# Substitutions in a nanobody directed at a PABC domain

The target was a PABC domain-containing protein from leotiomyceta, a group of fungi, and the sequence used may represent just one of its domains. The site was mostly helical, with methionine, leucine and tyrosine side chains among charged lysines and glutamates. Nothing here was measured: all structures and effects are predictions.

Target sequence: MLGEAIYPKIQAQQPELAGKITGMLLEMDNAELLSLVDDEAALRAKVDEAINVYDEYMKNKGGEGEAADASKQPKEAGKDSKTEETKS

Starting nanobody, 126 residues: QVQLVESGGGLVQAGGSLRLSCAASGNLAGLNVLGWYRQTPGSQRELVATILLGVPNSAGNTNYVDSVKGRFTISGDNAKNTVYLQMSSLKPEDTAVYYCNLVRPRLGGRENLEYWGQGTQVTVSS

The two are predicted to dock like this:
Amino acid sequence: MLGEAIYPKIQAQQPELAGKITGMLLEMDNAELLSLVDDEAALRAKVDEAINVYDEYMKNKGGEGEAADASKQPKEAGKDSKTEETKS
Amino acid sequence: QVQLVESGGGLVQAGGSLRLSCAASGNLAGLNVLGWYRQTPGSQRELVATILLGVPNSAGNTNYVDSVKGRFTISGDNAKNTVYLQMSSLKPEDTAVYYCNLVRPRLGGRENLEYWGQGTQVTVSS
Repeated sequence: MLGEAIYPKIQAQQPELAGKITGMLLEMDNAELLSLVDDEAALRAKVDEAINVYDEYMKNKGGEGEAADASKQPKEAGKDSKTEETKS
Repeated sequence: QVQLVESGGGLVQAGGSLRLSCAASGNLAGLNVLGWYRQTPGSQRELVATILLGVPNSAGNTNYVDSVKGRFTISGDNAKNTVYLQMSSLKPEDTAVYYCNLVRPRLGGRENLEYWGQGTQVTVSS
């Protein structure tokens, strides 16, 4: 429902990732998400934020597949991997 | 909650091939980066390859560590939410426990969601 309202606008900005970015936005509080439906500039900024979050994660893996980040990632993985995800 | 189930490990001679599978289930909304990692006793886990899970119109969002480029291929079956690691020209140095990992980066300064499988042993004999 809210996803159907914002998906076409996201698709205009990011055609290949629209479904995935919409999914990221739908994890927000409903009040915040509703404010984006009527404010296309704020929605565009939030889509840019979603792309930046992904890009920053990929950058922190130390040059994409180099061993530079391997020691950082594996040590932390088991502690946070059980986070509950039922609300999406 | 996301569950990751690895399979396909085993014993193989040097020069041989194996295909590992990682089936993901549960809430997969959002951008999910699936990675294969490997670990030998006494060492930290190291990244092998990553792929974006379930991206429409593209199979090509992949990355590899240099030591496996040209020998390993990561790929996805979006209909099954399953990612494969095709390993060819295997070397004894590739012997390790291989783990599937999934990370979902989130908005608003929220912590990334991260999930690990239980691991599958790959043993390459010379």

Numbering runs sequentially along each chain, without an antibody scheme. In the starting model, the nanobody's CDR1 lay against target Lys20, Met24, Tyr54, Tyr57 and Met58. CDR2 touched target Tyr54, and the framework met target Lys61. CDR3 reached target Glu27 and Tyr57 and placed its Leu107 in a patch around target Met24, Leu25 and Ala50.

## Trial 1: A29L+P105L

A29L+P105L was predicted to boost binding greatly. In CDR3, Pro105 had rested on target Tyr57 alone, whereas Leu105 also reached target Val53 and Tyr54. A longer nonpolar side chain plausibly suited this hydrophobic surface. In CDR1, position 29 merely traded a faint contact with target Glu27 for one with Gly23. The pose shifted, and contacts with target Met28 and Met58 were lost. Neither substitution was tested alone, and both entered the best design so far.

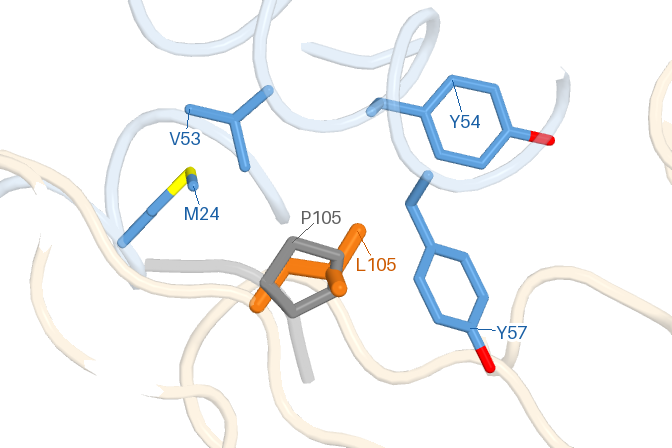
P105L beside target Met24, Val53, Tyr54 and Tyr57, with the old side chain gray, the new one orange and target residues blue. Dashes in these pictures mark polar contacts in a single prediction; the text goes by what most predictions agree on, which may be fewer bonds.

## Trial 2: G30N+N57Q

G30N+N57Q was predicted to be deleterious. CDR1 Gly30 had made a backbone hydrogen bond to target Lys20, while Asn30 hydrogen-bonded to target Glu27 instead. In CDR2, Gln57 lost the light contact of Asn57 with target Glu16. Other CDR2 residues gained contacts with target Glu16 and Lys20, so the contacts did not clearly explain the decline. The pair was dropped.

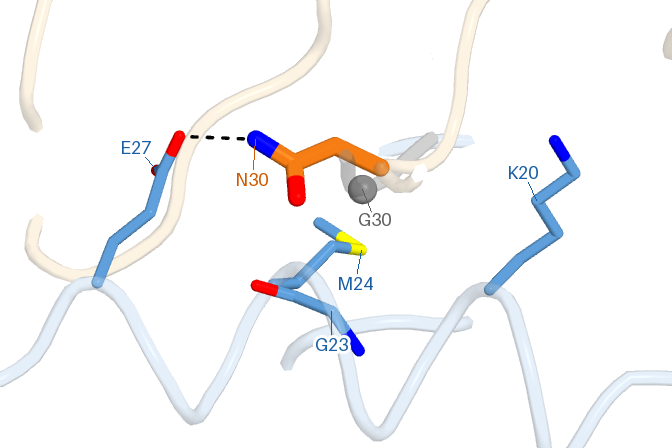
G30N near target Lys20, Gly23, Met24 and Glu27.

## Trial 3: L31I+V55A

With L31I+V55A, the modelled interface improved. In CDR1, Ile31 kept the contacts of Leu31 with target Lys20 and Met24 and regained Tyr54. In CDR2, Val55 had leaned on target Leu17, while Ala55 only grazed target Lys20. As the nanobody moved, its Val33, Thr50 and Leu52 met target Met58, Lys61 and Lys20, respectively. Isoleucine's different branching and the smaller alanine may together have allowed closer seating. Both were carried forward.

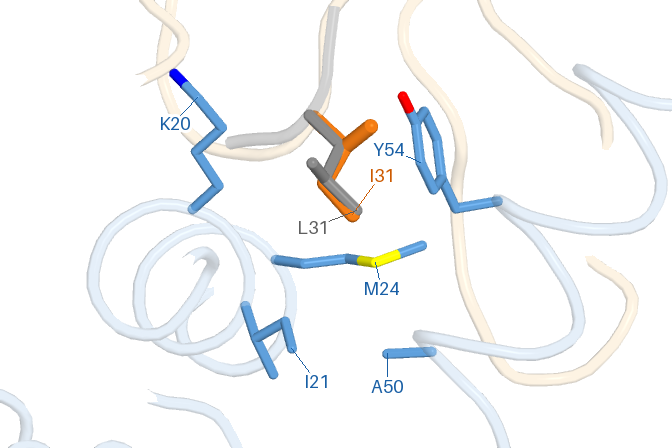
L31I among target Lys20, Ile21, Met24, Ala50 and Tyr54, with the old binder overlaid on the new pose.

## Trial 4: L53P+N57S+G109V

The L53P+N57S+G109V variant was predicted to bind more tightly. CDR2 Pro53 retained the backbone hydrogen bond from Leu53 to target Lys20. Position 57 still had no stable contact, and CDR3 Val109 lost glycine's faint contact with target Glu49.

The gains lay elsewhere. In a shifted pose, the nanobody's Ala59 and Gly60 formed backbone hydrogen bonds to target Tyr54 and its Asn63 met target Lys61, although its Gly54 lost a bond to target Lys20. Proline restricts the backbone and may have helped shape CDR2, but its share could not be separated. All three substitutions joined the best design so far.

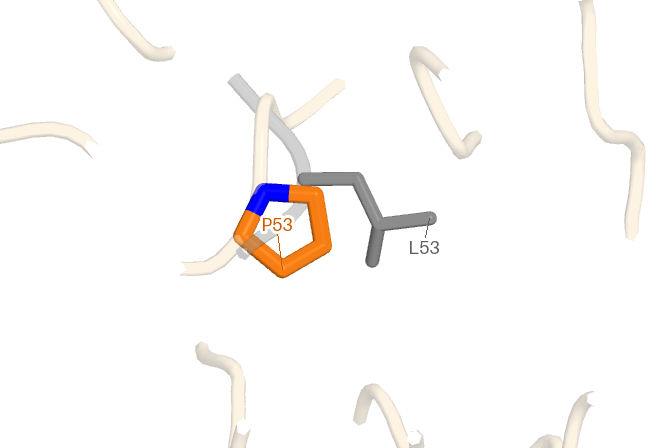
L53P, with no target residue near enough to be drawn.

## Trial 5: G30P+N112G

G30P+N112G was predicted to be strongly deleterious. Gly30 had lain lightly against target Lys20, Gly23 and Met24, and CDR3 Asn112 had brushed target Tyr57. The variant gave no reliable binding arrangement and was discarded. Stiffening CDR1 or loosening CDR3 could have been responsible.

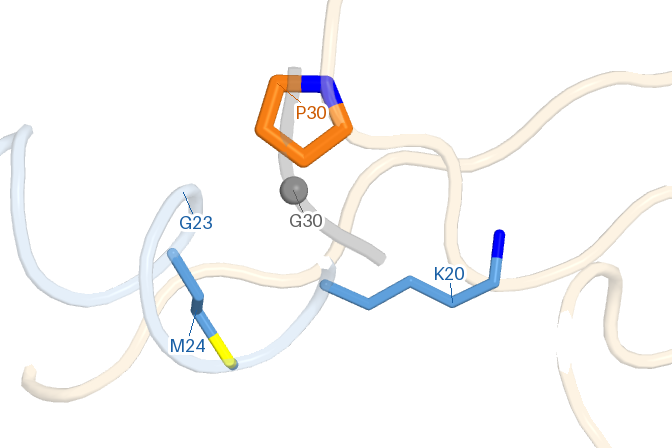
G30P near target Lys20, Gly23 and Met24, with the variant overlaid on the earlier pose.

## Trial 6: G30M+V103I

G30M+V103I was predicted to diminish binding sharply. Methionine added bulk where Gly30 approached the target helix, and isoleucine enlarged CDR3 Val103, which had sat against target Tyr57. Crowding at either place was conceivable, but the complex was too uncertain to show it. Neither change was kept.

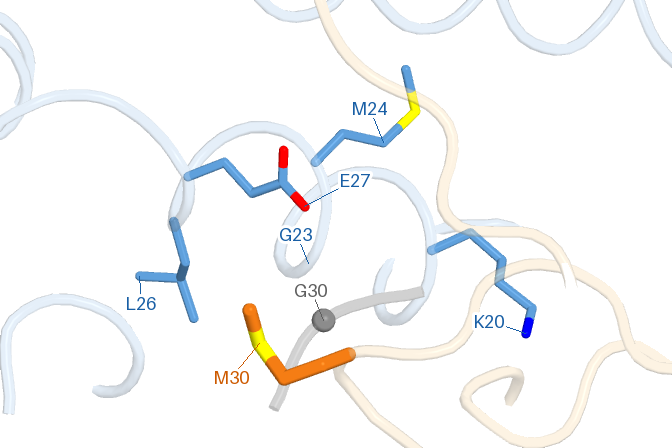
G30M beside target Lys20, Gly23, Met24, Leu26 and Glu27.

## Trial 7: R106I+G108F

With R106I+G108F, the modelled interface deteriorated severely. In CDR3, Arg106 had formed a salt bridge with target Glu27, and Gly108 a backbone hydrogen bond to target Glu49. Isoleucine cannot pair with a charge, and phenylalanine may have distorted the loop beside Leu107. No dependable pose emerged, and the pair was set aside.

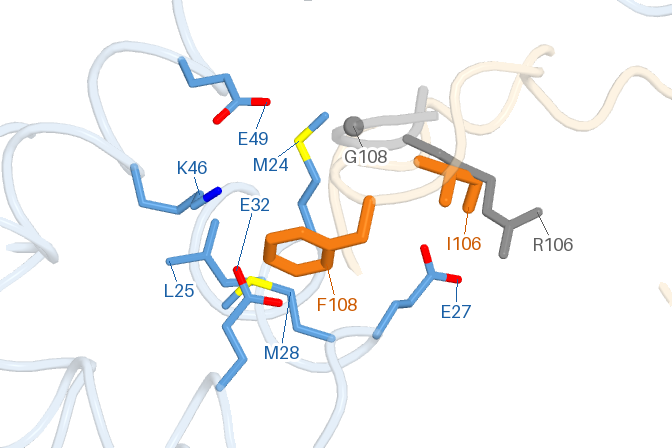
R106I and G108F near target Met24, Glu27, Lys46 and Glu49, with the variant overlaid on the earlier pose.

## Trial 8: G30R+Y115H

The G30R+Y115H variant was predicted to bind far more weakly and was dropped. It could not be placed on the target with confidence. CDR3 Tyr115 had made no lasting target contact, so suspicion fell on the long, charged arginine replacing Gly30 beside target Lys20. An indirect effect of His115 remained possible.

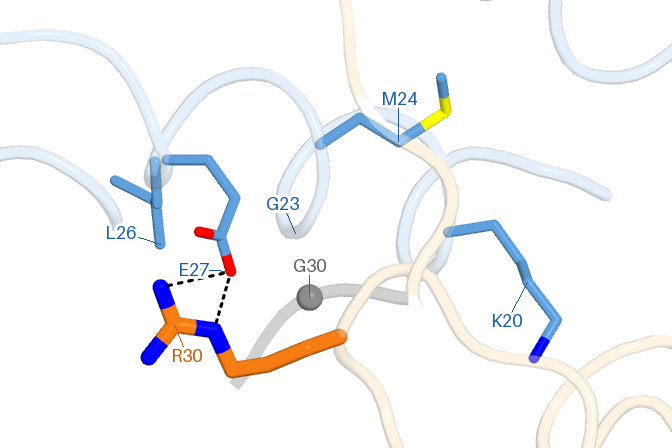
G30R beside target Lys20, Gly23, Met24 and Glu27.

## Trial 9: G30F+E114N

G30F+E114N was predicted to diminish binding greatly. Phe30 only skimmed target Lys20 and Met24. The pose moved, separating the nanobody's Leu29 from target Gly23 and its Ile31 from target Lys20 and Tyr54, as though the ring had pushed CDR1 away. CDR3 position 114, previously free, just touched target Ser71. The best design so far stood.

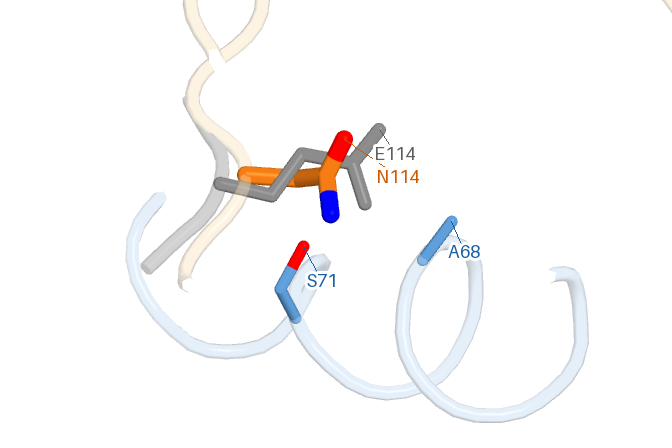
E114N near target Ala68 and Ser71, with the old binder overlaid on the new pose.

## Trial 10: R104K+L105F

R104K+L105F was predicted to be highly deleterious. Lys104 preserved the CDR3 salt bridge to target Glu27, and Phe105 met the same target Val53, Tyr54 and Tyr57 as leucine. However, the nanobody shifted. CDR1 gained contacts with target Glu27, while its Val33 left target Met58 and CDR2 lost links to target Lys61 and Tyr54. Similar local chemistry apparently did not ensure the same overall fit, and both substitutions were rejected.

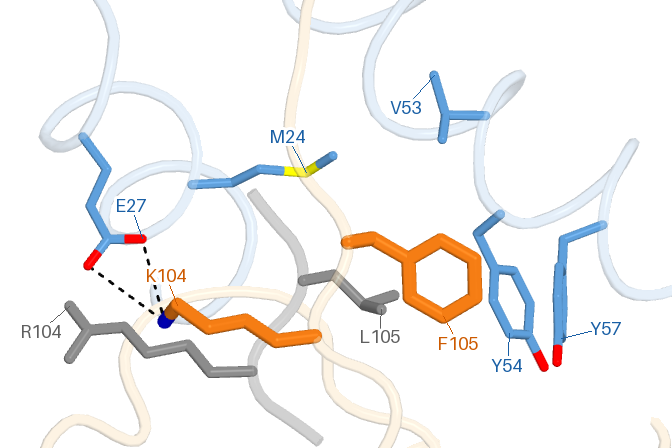
R104K and L105F with target Met24, Glu27, Val53, Tyr54 and Tyr57.

## Trial 11: P53T+E111P

The modelled interface deteriorated markedly with P53T+E111P. Thr53 lost the backbone hydrogen bond to target Lys20, and CDR3 position 111 stayed out of steady contact. In the altered pose, the nanobody's Leu29, Leu52 and Ser58 parted from target Gly23, Lys20 and Glu16, respectively. A change in the shape of either loop could have caused this. Neither substitution was retained.

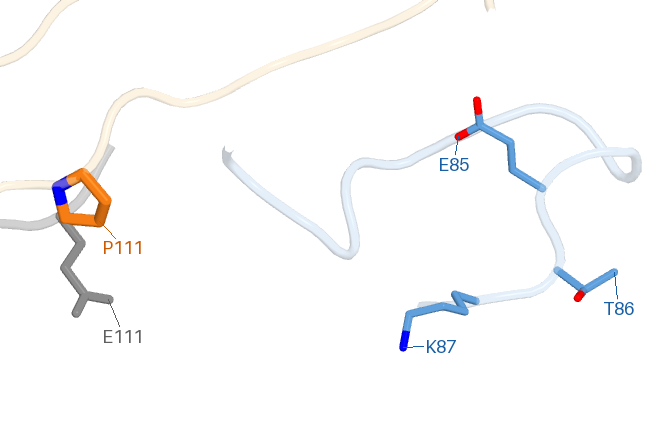
E111P near target Glu85, Thr86 and Lys87.

## Trial 12: V103L+R104K+E114Y

The V103L+R104K+E114Y variant was predicted to bind much more weakly. Leu103 made poorer contact with target Tyr57 than valine had, Lys104 kept the bridge to target Glu27, and Tyr114 grazed the target's C-terminal tail. The pose changed, bringing new contacts with target Glu27, Met28 and Ala70. These apparently did not offset the nanobody's Val33 leaving target Met58, and its framework Tyr37 and Leu47 leaving target Lys61. The variant was discarded.

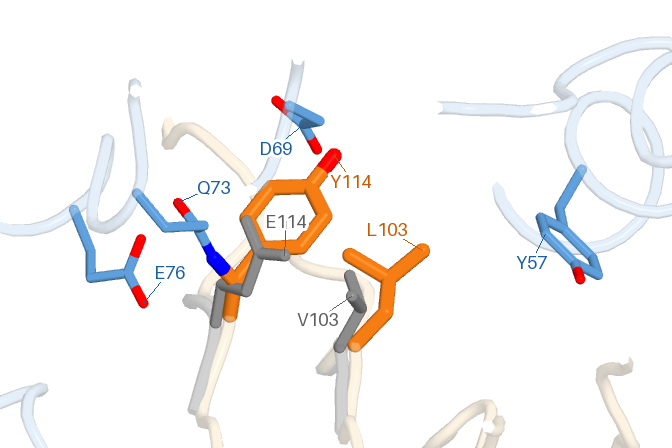
V103L and E114Y with target Tyr57, Asp69, Gln73 and Glu76, the old binder overlaid on the new pose.

## Trial 13: G30W+I31Q

G30W+I31Q was predicted to be severely deleterious, and no trustworthy complex resulted. Tryptophan brought great bulk to the Gly30 position, while polar glutamine replaced the isoleucine nestled against target Lys20, Met24 and Tyr54. Either could have disrupted CDR1, and neither was kept.

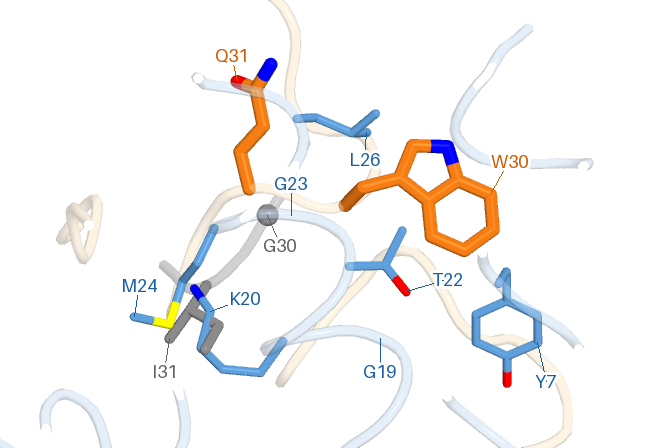
G30W and I31Q near target Tyr7, Lys20, Gly23 and Met24.

## Trial 14: V33K+L52Y

V33K+L52Y was predicted to diminish binding drastically. CDR1 Val33 had fitted against target Tyr54, Tyr57 and Met58, and CDR2 Leu52 against target Lys20 and Tyr54. A charge and a larger ring probably suited this nonpolar junction poorly, although the pose was too uncertain to interpret. The pair was dropped.

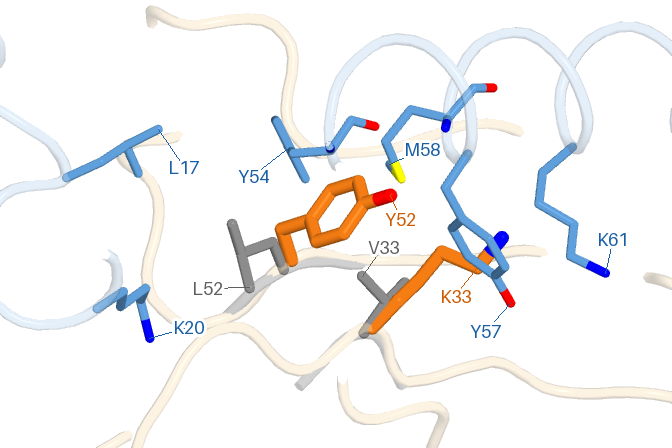
V33K and L52Y near target Lys20, Tyr54, Tyr57 and Met58, with the variant overlaid on the earlier pose.

## Trial 15: S58Y+L107F+Y115N

With S58Y+L107F+Y115N, the modelled interface deteriorated. CDR2 Ser58 had hydrogen-bonded to target Glu16. Tyr58 bonded to it through the backbone and also reached target Leu17, Tyr54 and Asp55. Phe107 added target Met28 to leucine's contacts, and position 115 remained unengaged. Yet the pose shifted, and neighbouring CDR2 residues lost their hold on target Glu16, Tyr54 and Lys61. The larger rings may have gained contacts at their neighbours' expense. Nothing was carried forward.

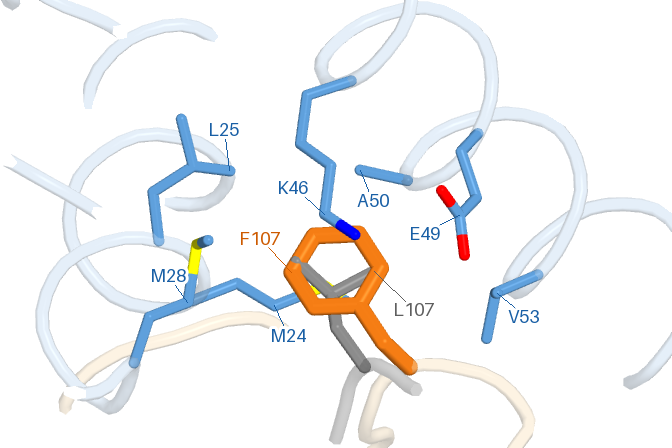
L107F among target Met24, Leu25, Met28, Lys46, Glu49 and Ala50.

## Trial 16: R104W+L107V

The R104W+L107V variant was predicted to bind more weakly. Trp104 lay against target Glu27 and hydrogen-bonded to it, but could not replace arginine's salt bridge. Val107 kept leucine's partners and added target Met28, while the nanobody's Leu29 left target Gly23. The lost charge pairing was a plausible, unproven cause. The best design so far was unchanged.

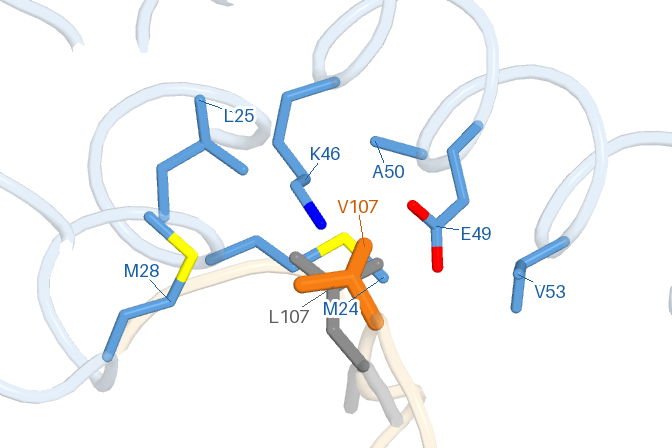
L107V among target Met24, Leu25, Met28, Lys46, Glu49 and Ala50.

## Trial 17: P53V+R110K+E111P

P53V+R110K+E111P was predicted to be deleterious. The nanobody's Val53 kept the backbone hydrogen bond to target Lys20, and its Lys110, like arginine, bonded to the backbone of target Glu27. Pro111 brushed target Glu76, and Leu107 gained target Met28. However, CDR2 lost contacts with target Glu16, Tyr54 and Lys61, perhaps because proline had supported that loop's shape. The substitutions were not adopted.

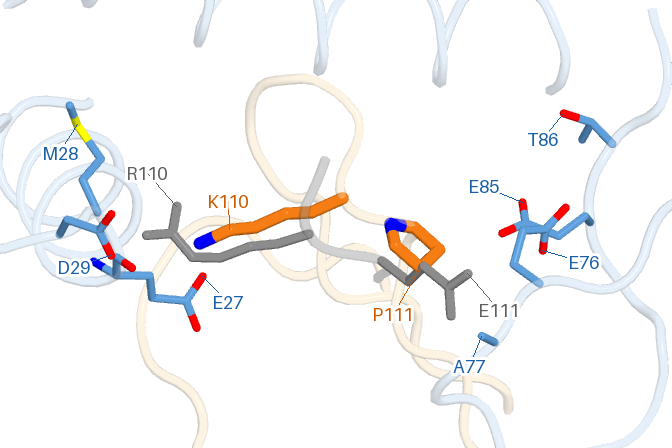
R110K and E111P near target Glu27, Met28, Asp29 and Glu76.

## The resulting design

The best design overall came from trial 4 and carried A29L+L31I+L53P+V55A+N57S+P105L+G109V. It was predicted to bind far more tightly than the starting nanobody, with a confidently modelled interface.

Final sequence: QVQLVESGGGLVQAGGSLRLSCAASGNLLGINVLGWYRQTPGSQRELVATILPGAPSSAGNTNYVDSVKGRFTISGDNAKNTVYLQMSSLKPEDTAVYYCNLVRLRLGVRENLEYWGQGTQVTVSS

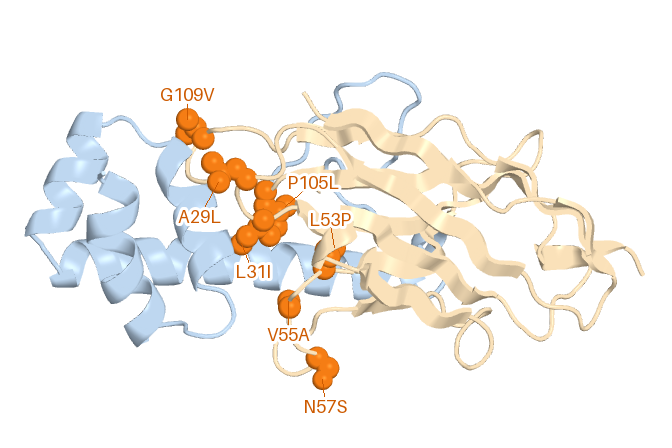
The final complex, with the target pale blue, the binder pale orange and side chains that differ from the start as orange spheres.

## What the predictions favor

The predictions favored medium-sized aliphatic side chains over target Met24, Val53, Tyr54, Tyr57 and Met58, supplied by the nanobody's Ile31, Val33, Leu52, Val103 and Leu105. Its Leu107 covered the adjoining patch around target Leu25 and Ala50.

Polar contacts surrounded this core. Target Glu27 paired with the nanobody's positively charged Arg104 and Arg106 and took a backbone bond from its Arg110. Target Glu49 bonded to the backbone of Gly108. CDR2 and the framework held target Glu16, Lys20, Tyr54 and Lys61, with nanobody Pro53, Ser58, Ala59 and Tyr37 providing the respective hydrogen bonds.

The predictions also favored keeping the nanobody's Gly30. Every variant replacing it fared worse, suggesting a need for minimal bulk or a flexible backbone, although each carried a second substitution. With the same caveat, the changes to avoid were aromatic rings in place of the interface leucines, polar or charged residues at nanobody positions 31 and 33, and loss of the arginines facing target Glu27. Extra contacts at one position were a poor guide when the rest of the nanobody lost its seating.